# Sequence swaps in a nanobody against an Asp23/Gls24 family protein

The target is an Asp23/Gls24 family envelope stress response protein from Amycolatopsis.

Target sequence: MTTVAPRAVRRIAARAAREVGGVDGAVTAEATVDGEVTTLDIRLPVTYPAPIAATAERVRVHLRERAADLTGLRVERVDITIAGGAR

Starting nanobody, numbered sequentially: QVQLQESGGGLVQAGSSLRLACAATGSISNILLMGWYRQAPGKQRGMVAIIDSGGNPNYADSVKGRFTISRDNAKNTVYLQMNSLKPEDTATYYCHAFAQPRGGSPGGFDDYWGQGTQVTVSS

In silico complex, binder last:
Amino acid sequence: MTTVAPRAVRRIAARAAREVGGVDGAVTAEATVDGEVTTLDIRLPVTYPAPIAATAERVRVHLRERAADLTGLRVERVDITIAGGAR
Amino acid sequence: QVQLQESGGGLVQAGSSLRLACAATGSISNILLMGWYRQAPGKQRGMVAIIDSGGNPNYADSVKGRFTISRDNAKNTVYLQMNSLKPEDTATYYCHAFAQPRGGSPGGFDDYWGQGTQVTVSS
């Protein structure tokens, strides 16, 4: 049984993350899809002066909404790693 | 530039069938996902059916078993066969594509939406 492939999901997630203010640069996303559930792993470039924690939280909320809307999958978890050096 | 052209909507009686089509045209490098969304007055837009480039579909629970999405990659066209239509299916149906335009940045996928086609199901 197959549904939307992880490749499509990760591309949607990467594009959606860039829609959030404070995200500057290339976003890397990976996705796992199991049944109708997806988990996202995001490497997020946040630039000063954007507040890192608040920006990451806005990304998490936005990704949950946009990925579900565009793929029909339920987003179970969004794991965010801040990119741009040792963060 | 990518454009989506919808067709096939109309007014039908409950229990009837309709087939929607959506053709993507323009300079397109890759279409990862195509699908159909619907919005009834006073409601949020919701996913009805989507299909990825490998032919893997996903459906809203409310249409499973009644609607079938299919894709013709040679024509960049997606179809929605809607059987056993109910008044609750009444909505504006929008085609969506998540696609990379030719000459765009690598990994530069965007959303493209059609203008919508009305489906009205009378009891």

All structures and effects of sequence changes are computed predictions, not measurements.

## 1. Phe98→Leu + Asp110→Val

With Phe98→Leu + Asp110→Val, the binder is predicted to underperform the starting design, which remains the incumbent. In CDR3, Phe98 rests against target Arg11, Ile12 and Arg15, while Asp110 forms a salt bridge with that same Arg15. Leucine offers less surface and valine has no charge, so either could contribute, but the mutant cannot be placed reliably.

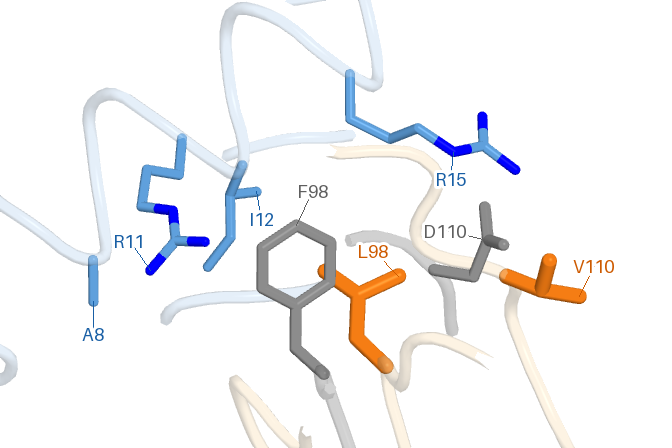
Phe98→Leu + Asp110→Val, with old side chains in gray, new ones in orange and target Ala8, Arg11, Ile12 and Arg15 in blue. Each close-up shows one of several predicted models, with close polar atoms joined by dashes; a bond that most other predictions lack is treated as absent in the text.

## 2. Asp52→Phe + Phe109→Met

Asp52→Phe + Phe109→Met amounts to a large predicted setback. Asp52 in CDR2 hydrogen-bonds to the backbone of target Ala5, and Phe109 in CDR3 lies against target Arg11. The new contacts are uncertain, but a phenyl ring cannot supply that hydrogen bond, and methionine lacks a flat face for the arginine.

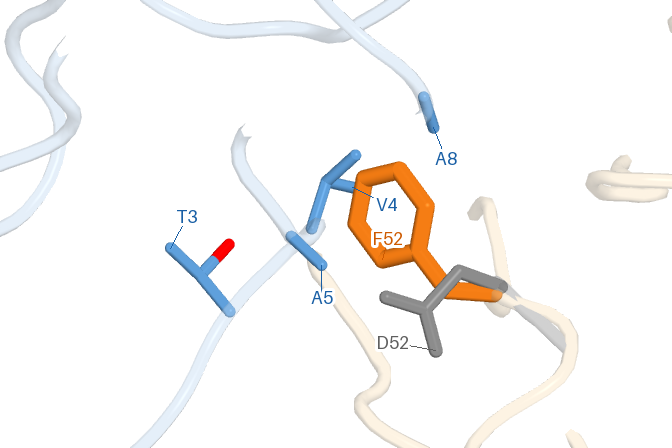
Asp52→Phe, overlaid on the incumbent's pose near target Val4, Ala5 and Ala8.

## 3. Asp52→Ile + Gly107→Gln

For Asp52→Ile + Gly107→Gln, predicted affinity is severely compromised, and no dependable binding geometry emerges. A hydrophobic residue again displaces the partner of the target Ala5 backbone, suggesting that this hydrogen bond matters. Binder Gly107 only grazes target Arg11, although replacing it could also restrict CDR3.

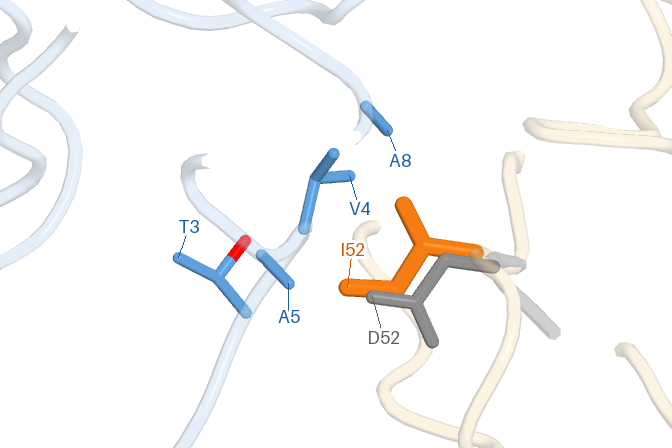
Asp52→Ile, superposed on the incumbent's pose beside target Val4, Ala5 and Ala8.

## 4. Pro57→Arg + Phe98→Arg

The call for Pro57→Arg + Phe98→Arg is that modelled binding is down. Binder Pro57 only brushes target Thr2 and Thr3, whereas binder Phe98 sits among target Arg11, Ile12 and Arg15. Those arginines would plausibly repel another positive charge, though the mutant's placement is unresolved.

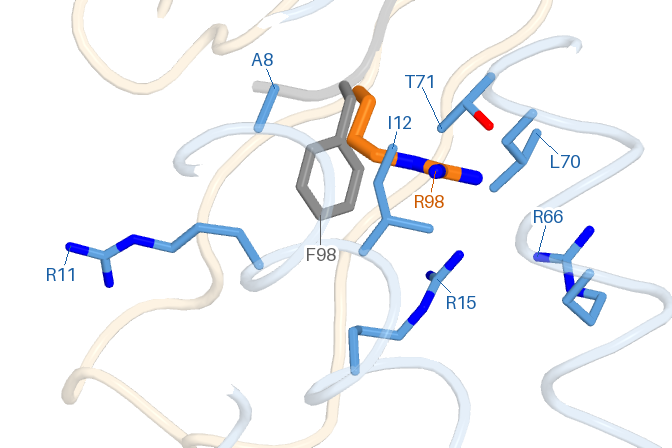
Phe98→Arg, laid onto the incumbent's pose with target Arg11, Ile12, Arg15 and Leu70.

## 5. Phe98→Pro + Asp110→Glu

With Phe98→Pro + Asp110→Glu, the modelled complex seems far more loosely bound and has no well-defined arrangement. Proline removes the ring that meets target Arg11, Ile12 and Arg15, and may distort CDR3. Glutamate keeps the charge that pairs with target Arg15, but its extra length may not fit.

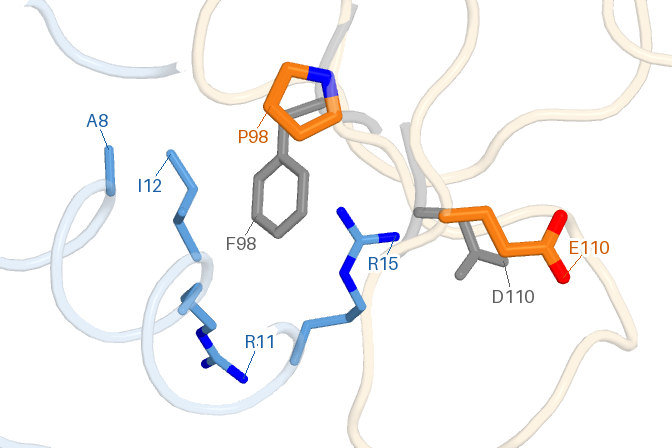
Phe98→Pro + Asp110→Glu, overlaid on the incumbent's pose near target Arg11, Ile12 and Arg15.

## 6. Leu32→Asp + Pro57→Thr

Leu32→Asp + Pro57→Thr is predicted to be favorable for binding, and this mutant becomes the incumbent. In CDR1, Asp32 keeps leucine's contacts with target Ala8 and Arg11 and adds a salt bridge to the latter. Binder Thr57 remains peripheral, so charge pairing is the likelier explanation, although neither swap is isolated.

Elsewhere, binder Asn56 gains contact with target Val4, and binder Trp113 with target Leu70. Binder Leu33 leaves target Val4, and binder Tyr37 loses its hydrogen bond to the target Asp69 backbone.

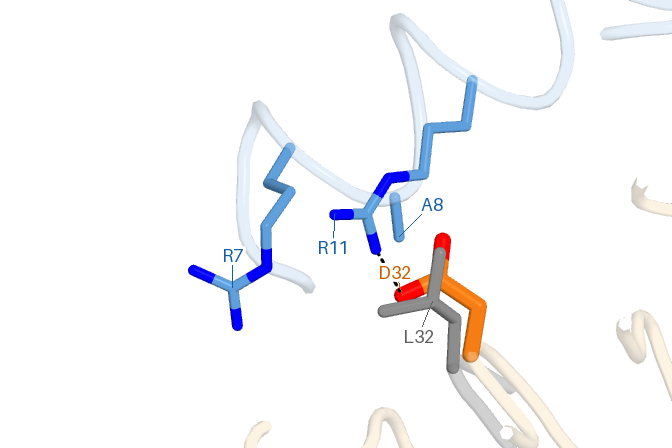
Leu32→Asp beside target Arg7, Ala8 and Arg11.

## 7. Asn58→Tyr + Asp110→Ser

Carrying Asn58→Tyr + Asp110→Ser, the binder is expected to fall far short of the incumbent. Binder Asn58 hydrogen-bonds to the target Thr71 backbone, a geometry that bulky tyrosine may not reproduce. Serine also gives up the salt bridge to target Arg15. Both explanations are tentative, since the mutant's contacts cannot be assigned.

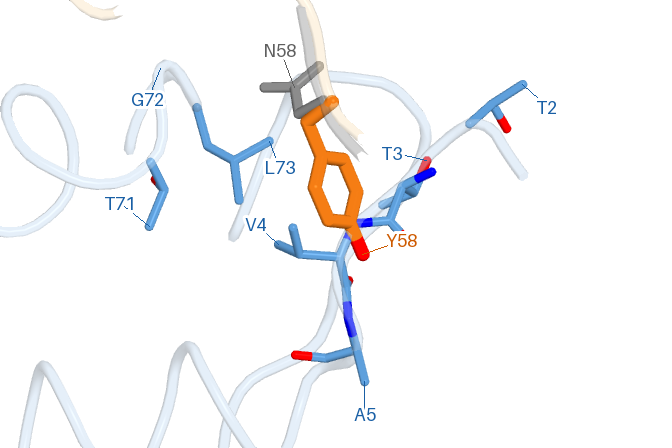
Asn58→Tyr, superposed on the incumbent's pose near target Val4, Thr71 and Gly72.

## 8. Tyr59→Val + Phe109→Glu

Tyr59→Val + Phe109→Glu is computed to be a roughly neutral change and is not carried forward. Binder position 59 makes no persistent target contact in either form. Glu109 trades packing against target Arg11 for a salt bridge and keeps a backbone hydrogen bond to target Arg15, while binder Asp32 loses contact with target Ala8. The charge pair may offset the lost packing.

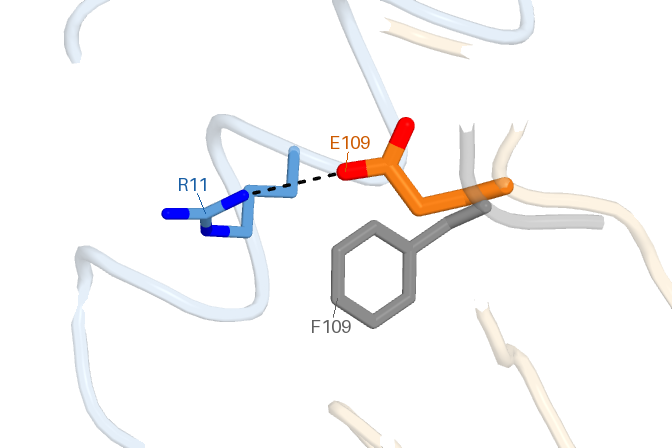
Phe109→Glu next to target Arg11.

## 9. Phe98→Leu + Gly104→Asp

For Phe98→Leu + Gly104→Asp, predicted affinity is greatly improved, and both swaps enter the incumbent. Leu98 still meets target Arg11 and Ile12 but no longer Arg15, and binder position 104 has no lasting target contact before or after. These contacts do not explain the gain. Leucine's presence here suggests that Asp110→Val was the liability in mutant 1, though the backgrounds differ.

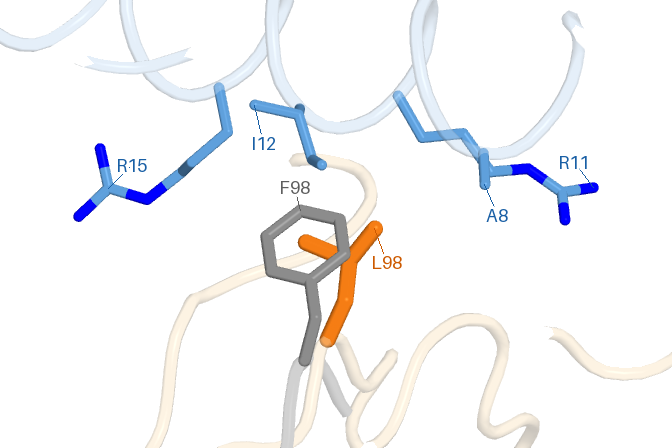
Phe98→Leu among target Ala8, Arg11, Ile12 and Arg15.

## 10. Phe109→Ile + Asp111→Tyr

For Phe109→Ile + Asp111→Tyr, computed binding is sharply down. Ile109 still lies against target Arg11. Tyr111 removes a negative charge near target Glu19, hydrogen-bonds to the target backbone at Ile12 and Ala16, and contacts target Arg15 and Leu70.

Losses elsewhere may outweigh these apparent gains. Although binder Asp52 gains contact with target Val4, binder Asp32 leaves target Ala8, and hydrogen bonds from binder Ser53 and Gly107 to target Arg7 and Arg18, respectively, disappear.

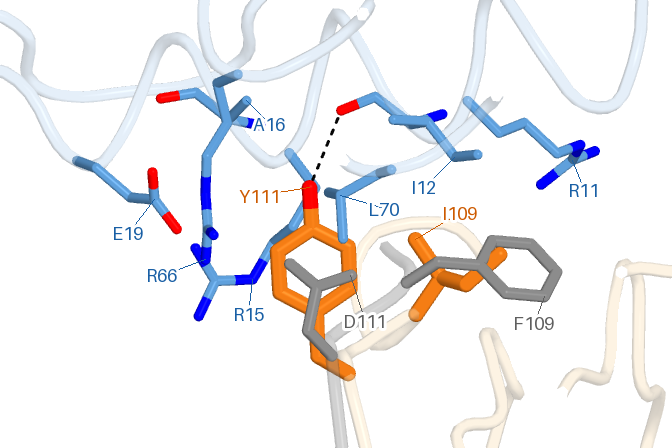
Phe109→Ile + Asp111→Tyr with target Arg11, Ile12, Arg15, Ala16, Glu19 and Leu70.

## 11. Asp32→Ser + Gly108→Leu

With Asp32→Ser + Gly108→Leu, the predicted complex seems more tightly bound, making this mutant the incumbent. Asp32, which by now touches target Ala8 and forms salt bridges with target Arg7 and Arg11, gives way to a serine that simply hydrogen-bonds to that Arg11. Leu108 skims target Arg18, where glycine had no stable contact.

Binder Leu33 and Asp52 gain packing against target Ile12 and Val4, respectively. Binder Met47 leaves target Thr71 and Gly72, and binder Gly107 loses its backbone hydrogen bond to target Arg18. Better hydrophobic seating may compensate, but the contacts give no clear answer.

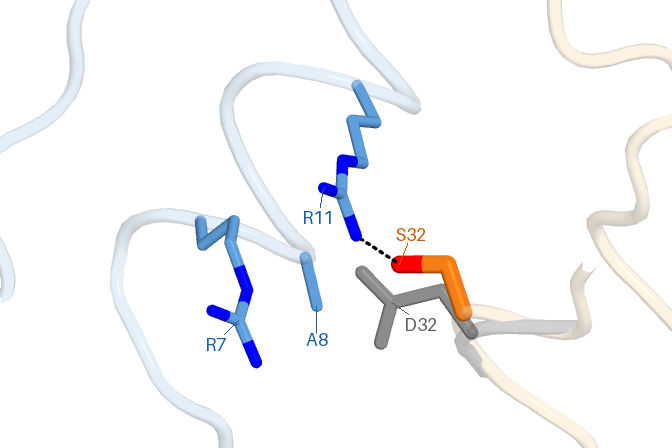
Asp32→Ser beside target Arg7, Ala8 and Arg11.

## 12. Ser32→Asn + Asp111→Arg

Ser32→Asn + Asp111→Arg is predicted to be strongly unfavorable for binding, with no trustworthy placement. Although near target Glu19, the incumbent's Asp111 pairs with target Arg15, so reversing its charge may turn attraction into repulsion. The longer asparagine could also disturb serine's hydrogen bond to target Arg11.

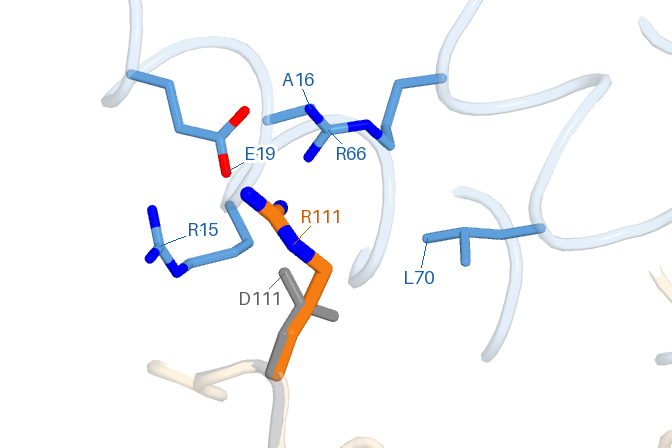
Asp111→Arg, overlaid on the incumbent's pose near target Arg15, Glu19 and Arg66.

## 13. Ser32→Arg + Leu98→His

With Ser32→Arg + Leu98→His, the binder is predicted to trail the incumbent by a wide margin. Both original residues contact target Arg11, and Leu98 also covers target Ile12. The new geometry is uncertain, but arginine would bring like charges together, and polar histidine is probably a poorer partner for isoleucine.

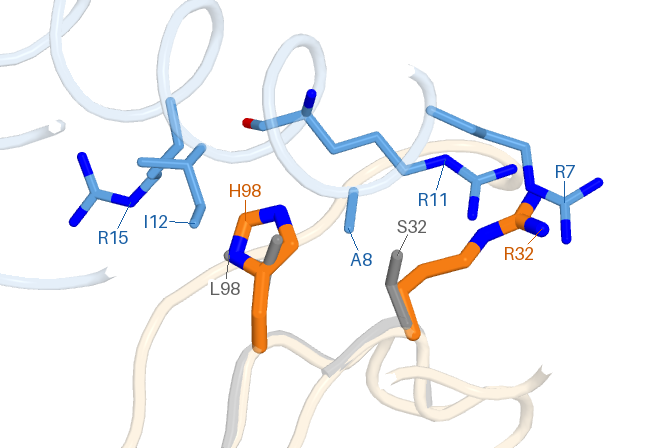
Ser32→Arg + Leu98→His, laid onto the incumbent's pose with target Arg7, Arg11, Ile12 and Arg15.

## 14. Ile50→Leu + Ser53→Leu

Ile50→Leu + Ser53→Leu is a major computed setback and leaves the binding mode undetermined. Binder Ile50 fits against target Val4 and Thr71, where side-chain branching may matter. Binder Ser53 has no consistent target contact in the incumbent, but added bulk there could equally be responsible.

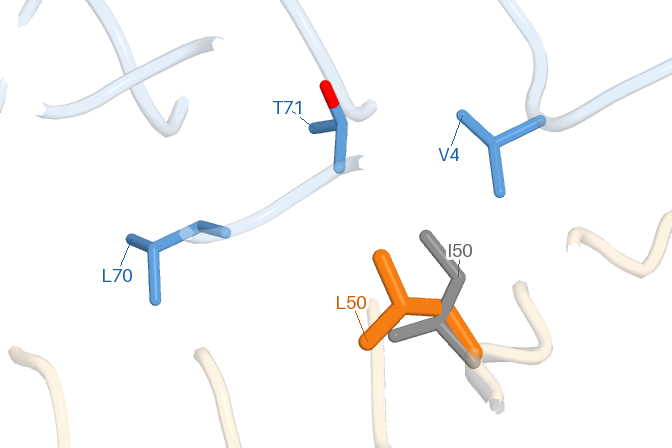
Ile50→Leu, superposed on the incumbent's pose near target Val4, Leu70 and Thr71.

## 15. Leu33→Trp + Phe109→Ile

For Leu33→Trp + Phe109→Ile, expected affinity is heavily compromised. Trp33 extends leucine's contact with target Ile12 to target Val4, Ala8 and Thr71, while binder Asp52 loses its packing against that Val4. Ile109 keeps a backbone hydrogen bond to target Arg18 but leaves target Arg11. Crowding by tryptophan or loss of the phenyl ring may outweigh the broader contact.

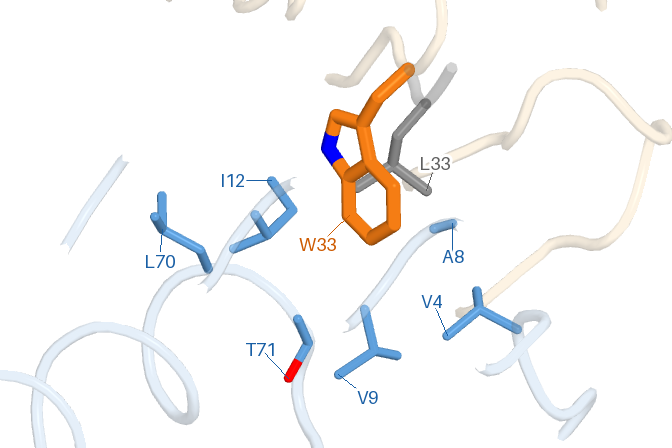
Leu33→Trp among target Val4, Ala8, Ile12 and Thr71.

## 16. Asn56→Asp + Asn58→Gly

The prediction for Asn56→Asp + Asn58→Gly is that binding is steeply down. Aspartate puts a charge where binder Asn56 meets the hydrophobic target Val4, and glycine deletes the side chain that hydrogen-bonds to the target Thr71 backbone. No reliable pose results, as in mutant 7, which also replaces binder Asn58.

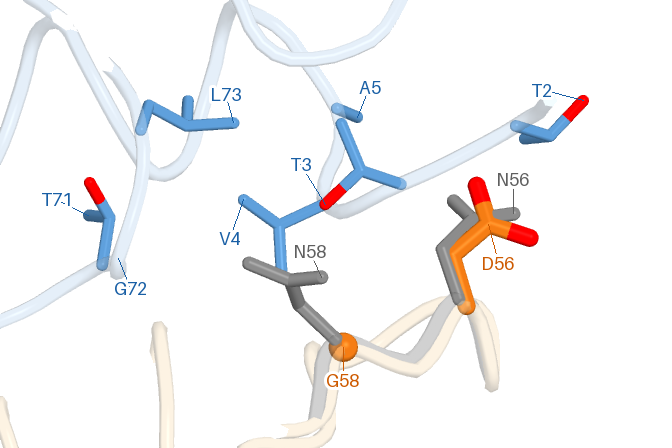
Asn56→Asp + Asn58→Gly, overlaid on the incumbent's pose near target Thr3, Val4 and Thr71.

## 17. Leu108→Phe + Phe109→Leu

With Leu108→Phe + Phe109→Leu, the modelled complex seems much more loosely bound. Phe108 lies more fully against target Arg18, while Leu109 stays on target Arg11 but loses the backbone hydrogen bond to target Arg18. That loss, or repulsion as binder Arg45 approaches target Arg66, may outweigh new contacts from binder Asp52 and Leu98 to target Ala8 and Arg15, respectively.

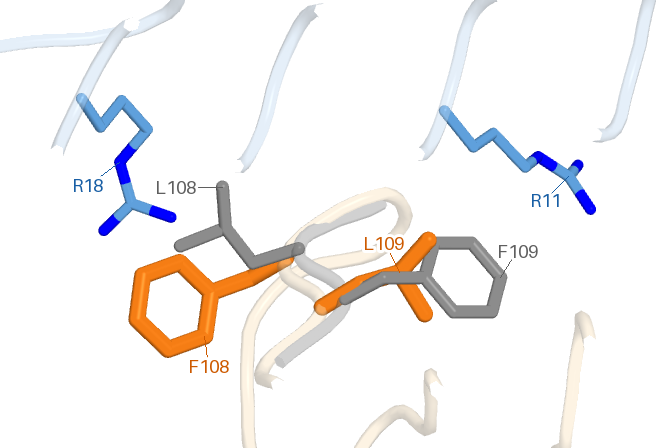
Leu108→Phe + Phe109→Leu beside target Arg11 and Arg18.

## Final design and target preferences

Mutant 11 is the best design overall and is predicted to bind far better than the start. Its net swaps are Leu32→Ser + Pro57→Thr + Phe98→Leu + Gly104→Asp + Gly108→Leu.

Final sequence: QVQLQESGGGLVQAGSSLRLACAATGSISNISLMGWYRQAPGKQRGMVAIIDSGGNTNYADSVKGRFTISRDNAKNTVYLQMNSLKPEDTATYYCHALAQPRGDSPGLFDDYWGQGTQVTVSS

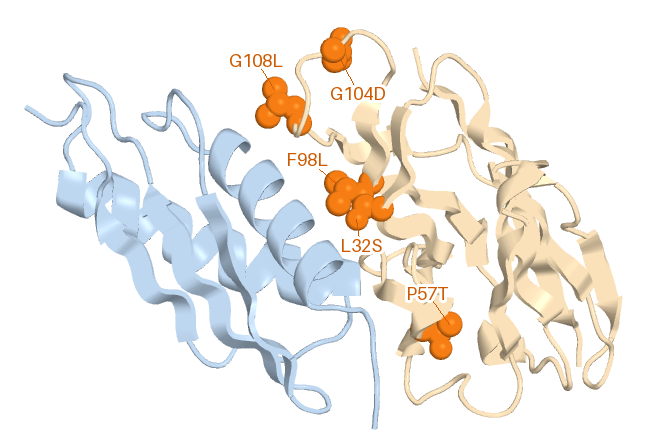
The final complex, with the target in pale blue, the binder in pale orange and side chains that differ from the start as orange spheres.

Because every mutant pairs two swaps, preferences at single positions are inferences. Along the target's arginine-rich helix, the predictions favor a small polar or acidic residue at binder position 32 for target Arg11, and leucines at binder positions 33 and 98 for target Ile12. They also favor keeping binder Asp110 and Asp111 opposite target Arg15. Binder position 109 suits phenylalanine against target Arg11, with glutamate apparently tolerated.

At the target's loops, the predictions favor binder Ile50 and Asn56 against target Val4, with the short polar side chains of binder Asp52 and Asn58 bonding to the target backbone at Ala5 and Thr71. Binder Tyr37, His96 and Trp113 surround target Leu70, and binder Lys64 pairs with target Glu36, though none of these is varied.

The predictions disfavor new positive charge near the target's arginines, removal of the side chains that bond to its backbone, and aliphatic replacements for binder Phe109. They also caution against large aromatics at binder positions 33, 108 and 111, where added contact accompanies much weaker predicted binding.